User: A glutamate on one strand of my target, hypoxanthine phosphoribosyltransferase from Entomoplasmatales, meets a cluster of aromatic side chains from a 72-residue minibinder. How do the two proteins fit together?

Target: MNFKHNLKVLISKEDIEKGIVSLADQINQKYKDEQVSLIAIMNGSVFFFADLARKLNMPIKMDTIVVSSYSGTESTREIKFHKEITKPIVTNQNVIIIEDIIDTGQTLTAVYEYLQSLNPKSLEIVTLADKVGCHNDFKYEYKSIFQVPNKFVVGYGFEIDDLYRQLDQIYSVED

Starting binder: GISLNGIRVIYHAVDPKGRLSVIFFDDDGDLWVATFMVDSAEEDDVRAAILEFLADFYRSHDARKAAERRAQ

The two are predicted to dock like this:
Amino acid sequence: MNFKHNLKVLISKEDIEKGIVSLADQINQKYKDEQVSLIAIMNGSVFFFADLARKLNMPIKMDTIVVSSYSGTESTREIKFHKEITKPIVTNQNVIIIEDIIDTGQTLTAVYEYLQSLNPKSLEIVTLADKVGCHNDFKYEYKSIFQVPNKFVVGYGFEIDDLYRQLDQIYSVED
Amino acid sequence: GISLNGIRVIYHAVDPKGRLSVIFFDDDGDLWVATFMVDSAEEDDVRAAILEFLADFYRSHDARKAAERRAQ
């Protein structure tokens, strides 16, 4: 593979697997004998979504959301939905939002509030990574597997210029 | 409901700190969520803030479409 950046392993393949197994065990216990709808915010979460879903033991339904973030004014954040929920899997359902990383929390805020307006039975957020110190104003509870520094990361869905997503570990970009 | 220039609000909420979230369809039918701060949670003030936001959103609409086409 032709890499143009200096990459240092930040989170190994083995640690990713262990983290996802641990998260799946918690979900399997919490929602034992219930149904869950998993809704992933794409594209960065694609591998996390797939790997987590295959470890769950209850009946699940799956869908994805695609959004773009726009700044209208200095004080306004605007999130456009390119792909919304296309199935009736939210109302009166246990819903888990799946995201690759929380940084400012703006995307998660918009998606959470949209899904909440559909009146789920329960609604929670899981992320693969938490970018520490970037979301003081985020108001919703969430669970993250890893904490990462405020650096660019690539691999396992994370990208620069849409490259490196297919790498099986998470790397920090070094100069 | 709240609408302006073909833009239709389907939901809004303000929290105790004055954070207003607005879920709306633009005039092309695309779904958006916008979040901004308001000084008052009083119903008439919130409606006025939403209408002002929609007016600004509508005025910038052509610039957004042009930028999206260039990115294609």

Reply: Every structure and outcome here is predicted, and none rests on a binding measurement. That glutamate is target Glu78, contacted by binder Trp32, Phe53, Phe57 and Arg64. Alongside it, binder Leu31, Val33 and Thr35 form backbone hydrogen bonds with target Phe81, Ile79 and Arg77, pairing strand with strand.

User: Report the expected outcome of the binder substitution Tyr11His.

Reply: Binding is likely improved over the start, so this candidate becomes the running best. Both rings rest against target Ser117, and binder Ser21 now also packs against target Glu113. The smaller ring may let the sheet settle closer.

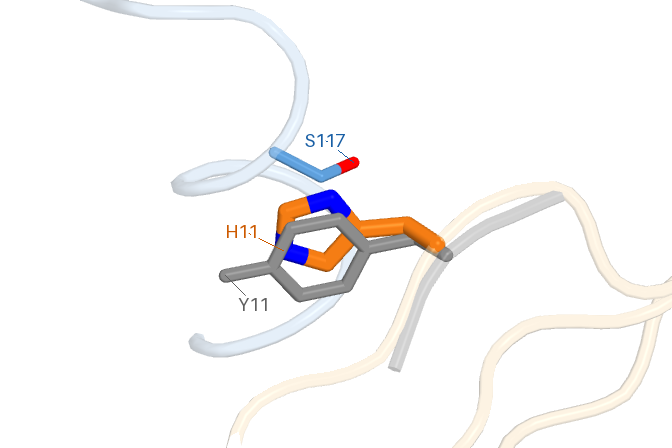
Tyr11His beside target Ser117, with the old side chain gray, the new one orange and the target blue. Each close-up shows one of several predicted models, with close polar atoms joined by dashes; the text counts only contacts that most of the models share.

User: Does Ser60Asn represent an improvement?

Reply: No, predicted binding is neither better nor worse, and the running best stands. Neither side chain keeps a steady hold on the target from this helix position, which may explain the indifference.

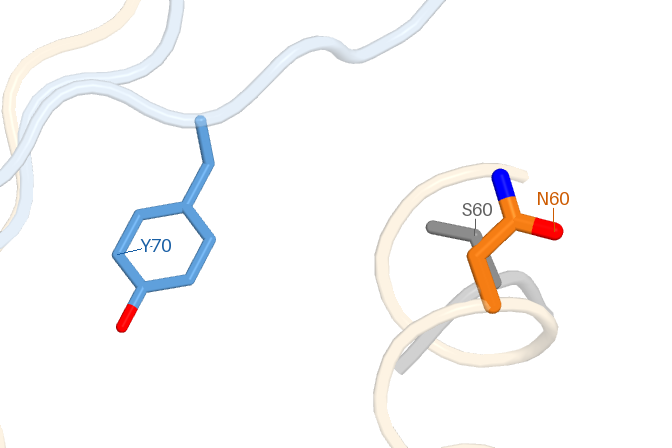
Ser60Asn, shown with target Tyr70.

User: Before I order Val33Leu with Phe36Tyr, does the pair hurt binding?

Reply: Yes, predicted binding suffers badly. Binder Leu33 keeps the backbone bond and the contact with target Ala110 but loses valine's packing against target Phe81. Either ring at position 36 meets target Thr76. Leucine may fit the paired strand poorly, though the two effects cannot be separated.

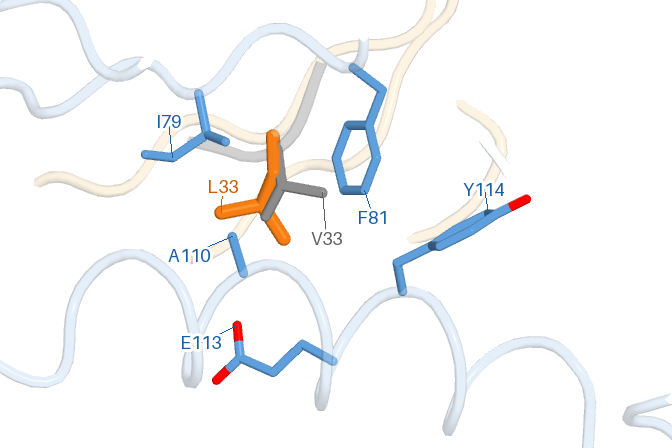
Val33Leu among target Ile79, Phe81 and Ala110.

User: What is expected of Ala34Asp with Phe57His?

Reply: Binding is likely much impaired relative to the running best. Beforehand, binder Ala34 grazes target Arg77 and Glu78, and binder Phe57 leans on that glutamate. This candidate cannot be placed reliably on the target, so repulsion between the aspartate and Glu78 is only a possibility.

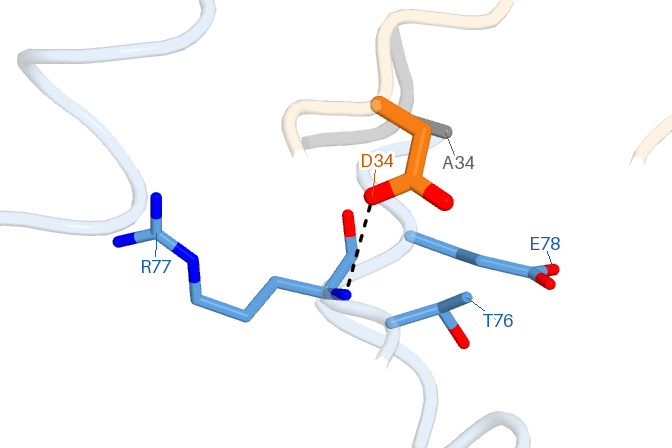
Ala34Asp, shown with target Thr76, Arg77 and Glu78.

User: Is Ala34Ile alone an improvement?

Reply: No, it is a large predicted regression. Isoleucine presses against target Glu78, while binder Trp32 loses target Ile79 and binder Ser21 loses its packing with target Glu113. There seems to be little room beside the paired strands, which would also fit the aspartate result.

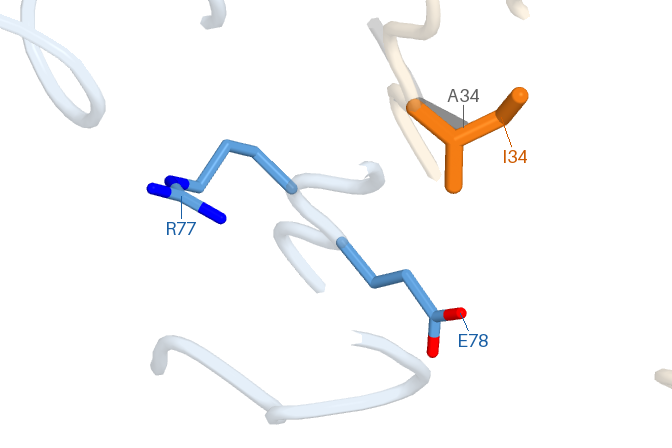
Ala34Ile beside target Arg77 and Glu78.

User: Would Ala13Gly with Leu31Phe hurt binding?

Reply: Yes, modelled binding suffers. Glycine gives up alanine's faint contact with target Glu113 and may loosen the binder's strand. Phenylalanine keeps leucine's target partners, Phe81, Glu84 and Tyr114, so the contacts do not settle which substitution is responsible.

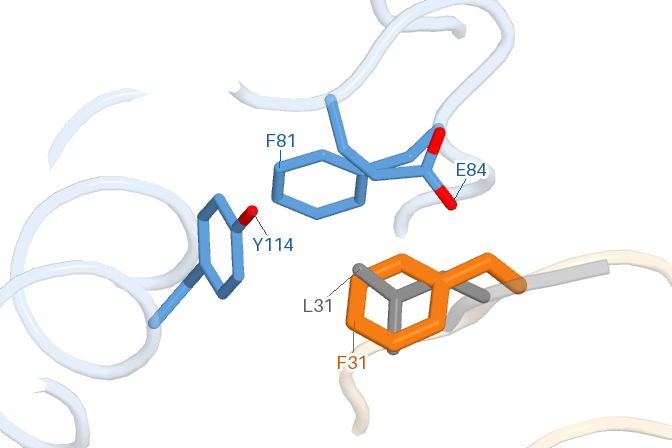
Leu31Phe among target Phe81, Glu84 and Tyr114.

User: Report the expected outcome of His11Leu with Ser21Arg.

Reply: Binding is likely far weaker than for the running best. Binder Leu11 hardly reaches target Ser117. Arginine trades serine's hydrogen bond to target Glu113 for a salt bridge and touches target Thr109, but also approaches target Lys139, which loses its salt bridge with binder Asp15. Like-charge repulsion and lost packing may outweigh the new attraction.

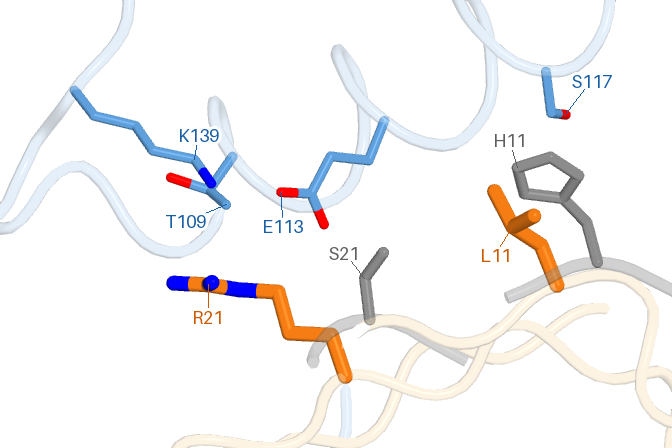
Ser21Arg and His11Leu with target Thr109, Glu113, Ser117 and Lys139.

User: Does Thr35Trp with Phe53Thr improve binding?

Reply: No, the prediction is a regression. Tryptophan keeps the backbone bond, spreads across target Arg77, Ile79, Thr109 and Ala110, and hydrogen-bonds to target Glu113. On the binder's helix, however, Thr53 loses phenylalanine's hold on target Thr76 and Glu78. That loss may dominate, or the bulky tryptophan may itself disturb the fit.

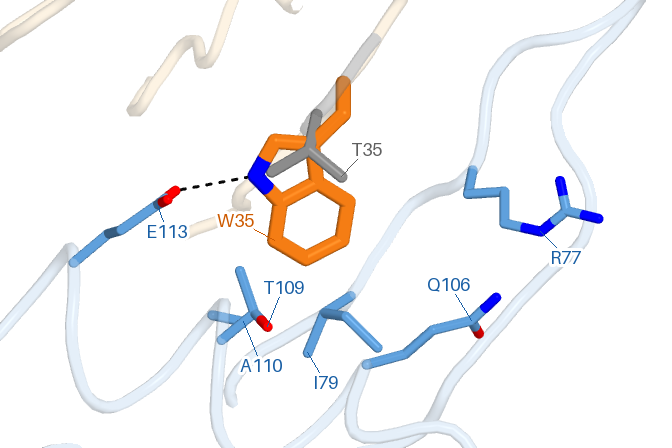
Thr35Trp among target Arg77, Ile79, Thr109, Ala110 and Glu113.

User: Before Ser21Asn goes on the order sheet, does it hurt binding?

Reply: No, it is predicted to be essentially neutral, and serine stays. Asparagine still lies against target Glu113 but lacks the hydrogen bond, suggesting that this bond is not decisive.

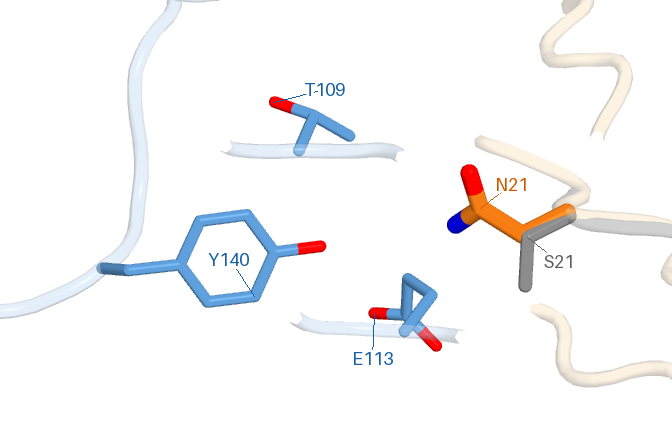
Ser21Asn with target Thr109, Glu113 and Tyr140.

User: How is Trp32Thr expected to compare with the running best?

Reply: Binding is likely impaired. From the binder's pairing strand, tryptophan spans target Tyr70, Glu78, Ile79 and Lys80, whereas threonine reaches only Tyr70. The broad ring probably covers the nonpolar stems of those charged side chains in a way a small residue cannot.

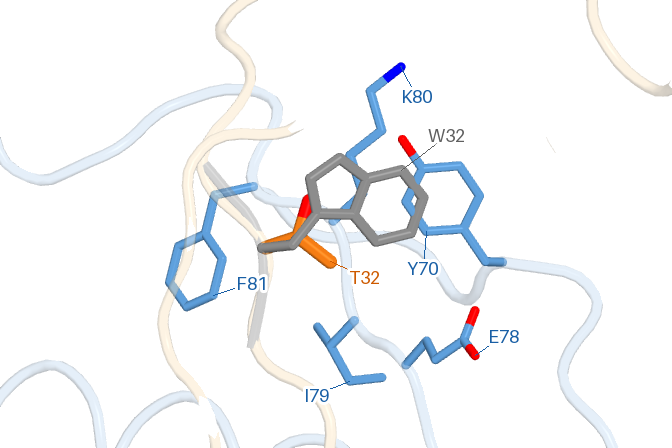
Trp32Thr facing target Tyr70, Glu78, Ile79 and Lys80.

User: Does Ala13Ile with Ser60Arg represent an improvement?

Reply: Yes, a predicted improvement, and both join His11 in the running best. Isoleucine packs against target Glu113, which alanine only brushes, and binder Ile23 gains contact there too. Arginine reaches from the helix, as serine does not, to touch target Gly72 and form a salt bridge with target Glu78. Binder Ser21 and Phe57 lose some packing. Longer reach plausibly helps, but neither substitution can take sole credit.

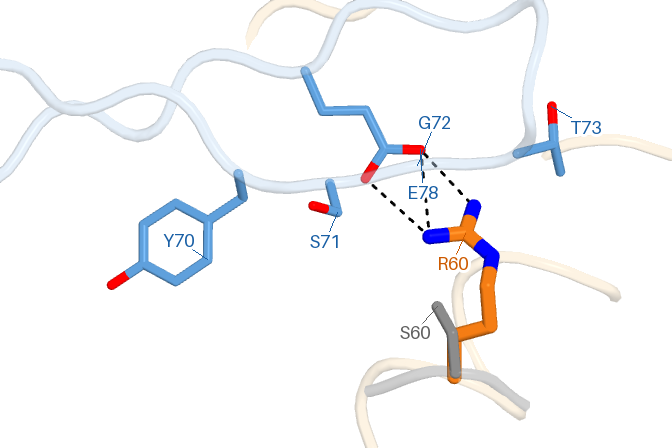
Ser60Arg with target Tyr70, Gly72 and Glu78.

User: Would ordering Phe25His with Asp62Gln cost me binding?

Reply: No, the pair is actually predicted to help, and this candidate becomes the running best. Either ring at binder strand position 25 just skims target Glu84, and helix position 62 has no lasting target contact before or after. The contacts do not explain the gain.

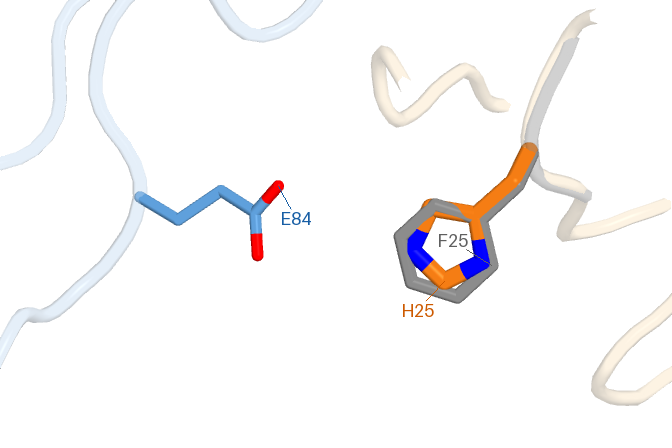
Phe25His near target Glu84.

User: Report the expected outcome of Arg19Glu.

Reply: Binding is likely comparable to the running best, which stays. On the binder's third strand, arginine puts a positive charge near target Lys139, and glutamate turns that encounter into a salt bridge. Surrounding water may screen the charges enough that it matters little.

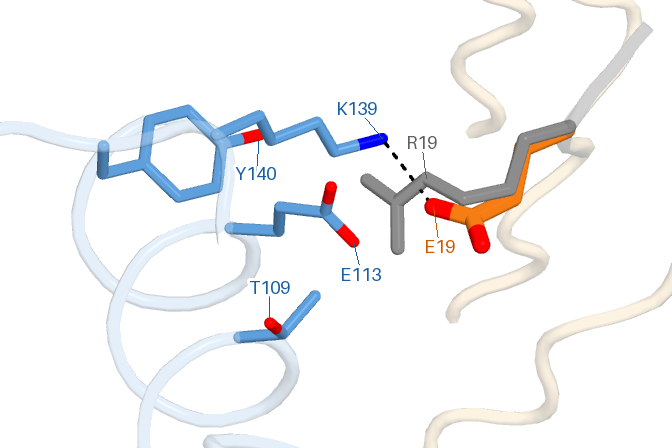
Arg19Glu with target Glu113, Lys139 and Tyr140.

User: Is Arg19Met an improvement?

Reply: No, computed binding is about the same, so arginine remains. Methionine removes the like charge and only grazes target Lys139. Positive, negative and neutral side chains all seem tolerated here.

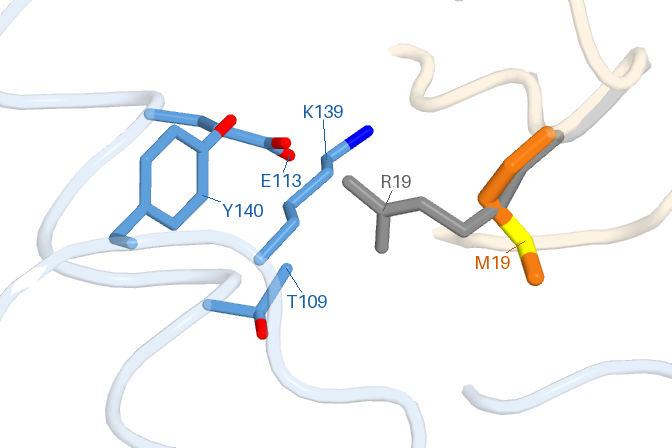
Arg19Met with target Glu113, Lys139 and Tyr140.

User: Before I order Leu31Phe with Val33Lys, does the pair hurt binding?

Reply: Yes, predicted binding suffers severely. Phenylalanine again keeps leucine's contacts. Lysine retains the backbone bond and forms a salt bridge with target Glu113 but loses target Phe81, while binder His11 and Ile13 lose their packing. Both replacements for Val33 let go of Phe81, suggesting that valine's compact, branched shape matters, though neither is tested alone.

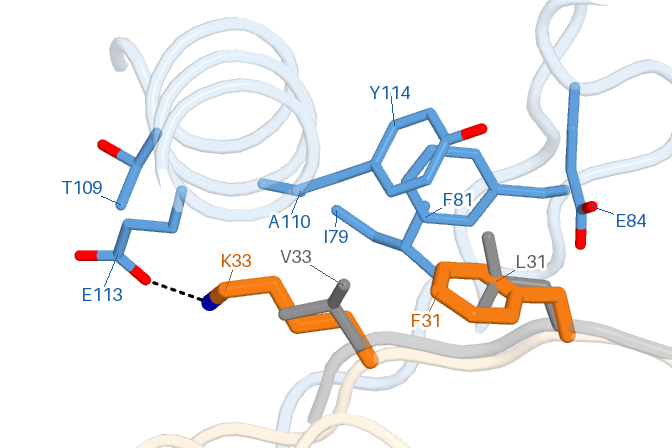
Val33Lys and Leu31Phe among target Ile79, Phe81, Glu113 and Tyr114.

User: Which candidate is best overall, and what does this target want?

Reply: The best carries Tyr11His, Ala13Ile, Phe25His, Ser60Arg and Asp62Gln, and is predicted to bind far better than the start.

Its sequence: GISLNGIRVIHHIVDPKGRLSVIFHDDDGDLWVATFMVDSAEEDDVRAAILEFLADFYRRHQARKAAERRAQ

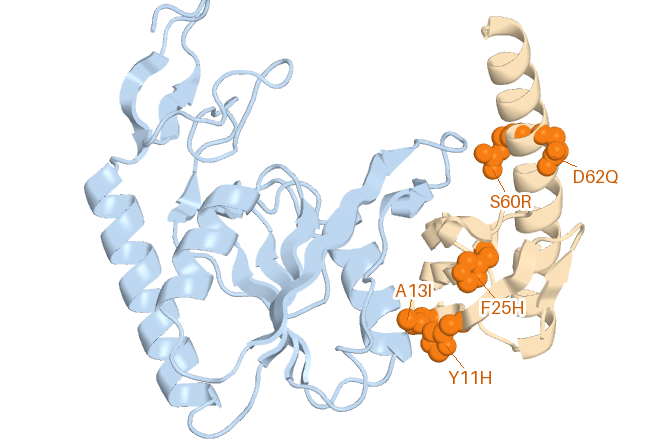
The final complex, with the target pale blue, the binder pale orange and side chains that differ from the start as orange spheres.

The predictions favor a binder strand paired with the target through positions 31, 33 and 35, with a broad aromatic at 32 and a small alanine at 34. Histidine is preferred to tyrosine at 11. Less directly, the double substitutions support keeping binder Leu31, Val33 and Phe53, with isoleucine at 13 against target Glu113 and arginine at 60 reaching target Glu78. Binder His25 and Gln62 are favored together for unclear reasons, while position 19 is permissive.

The predictions argue against enlarging binder Ala34 or shrinking Trp32 and, more tentatively, against long positive side chains at 21 or 33. A new salt bridge alone is no assurance of a gain, especially when packing along the paired strands is lost.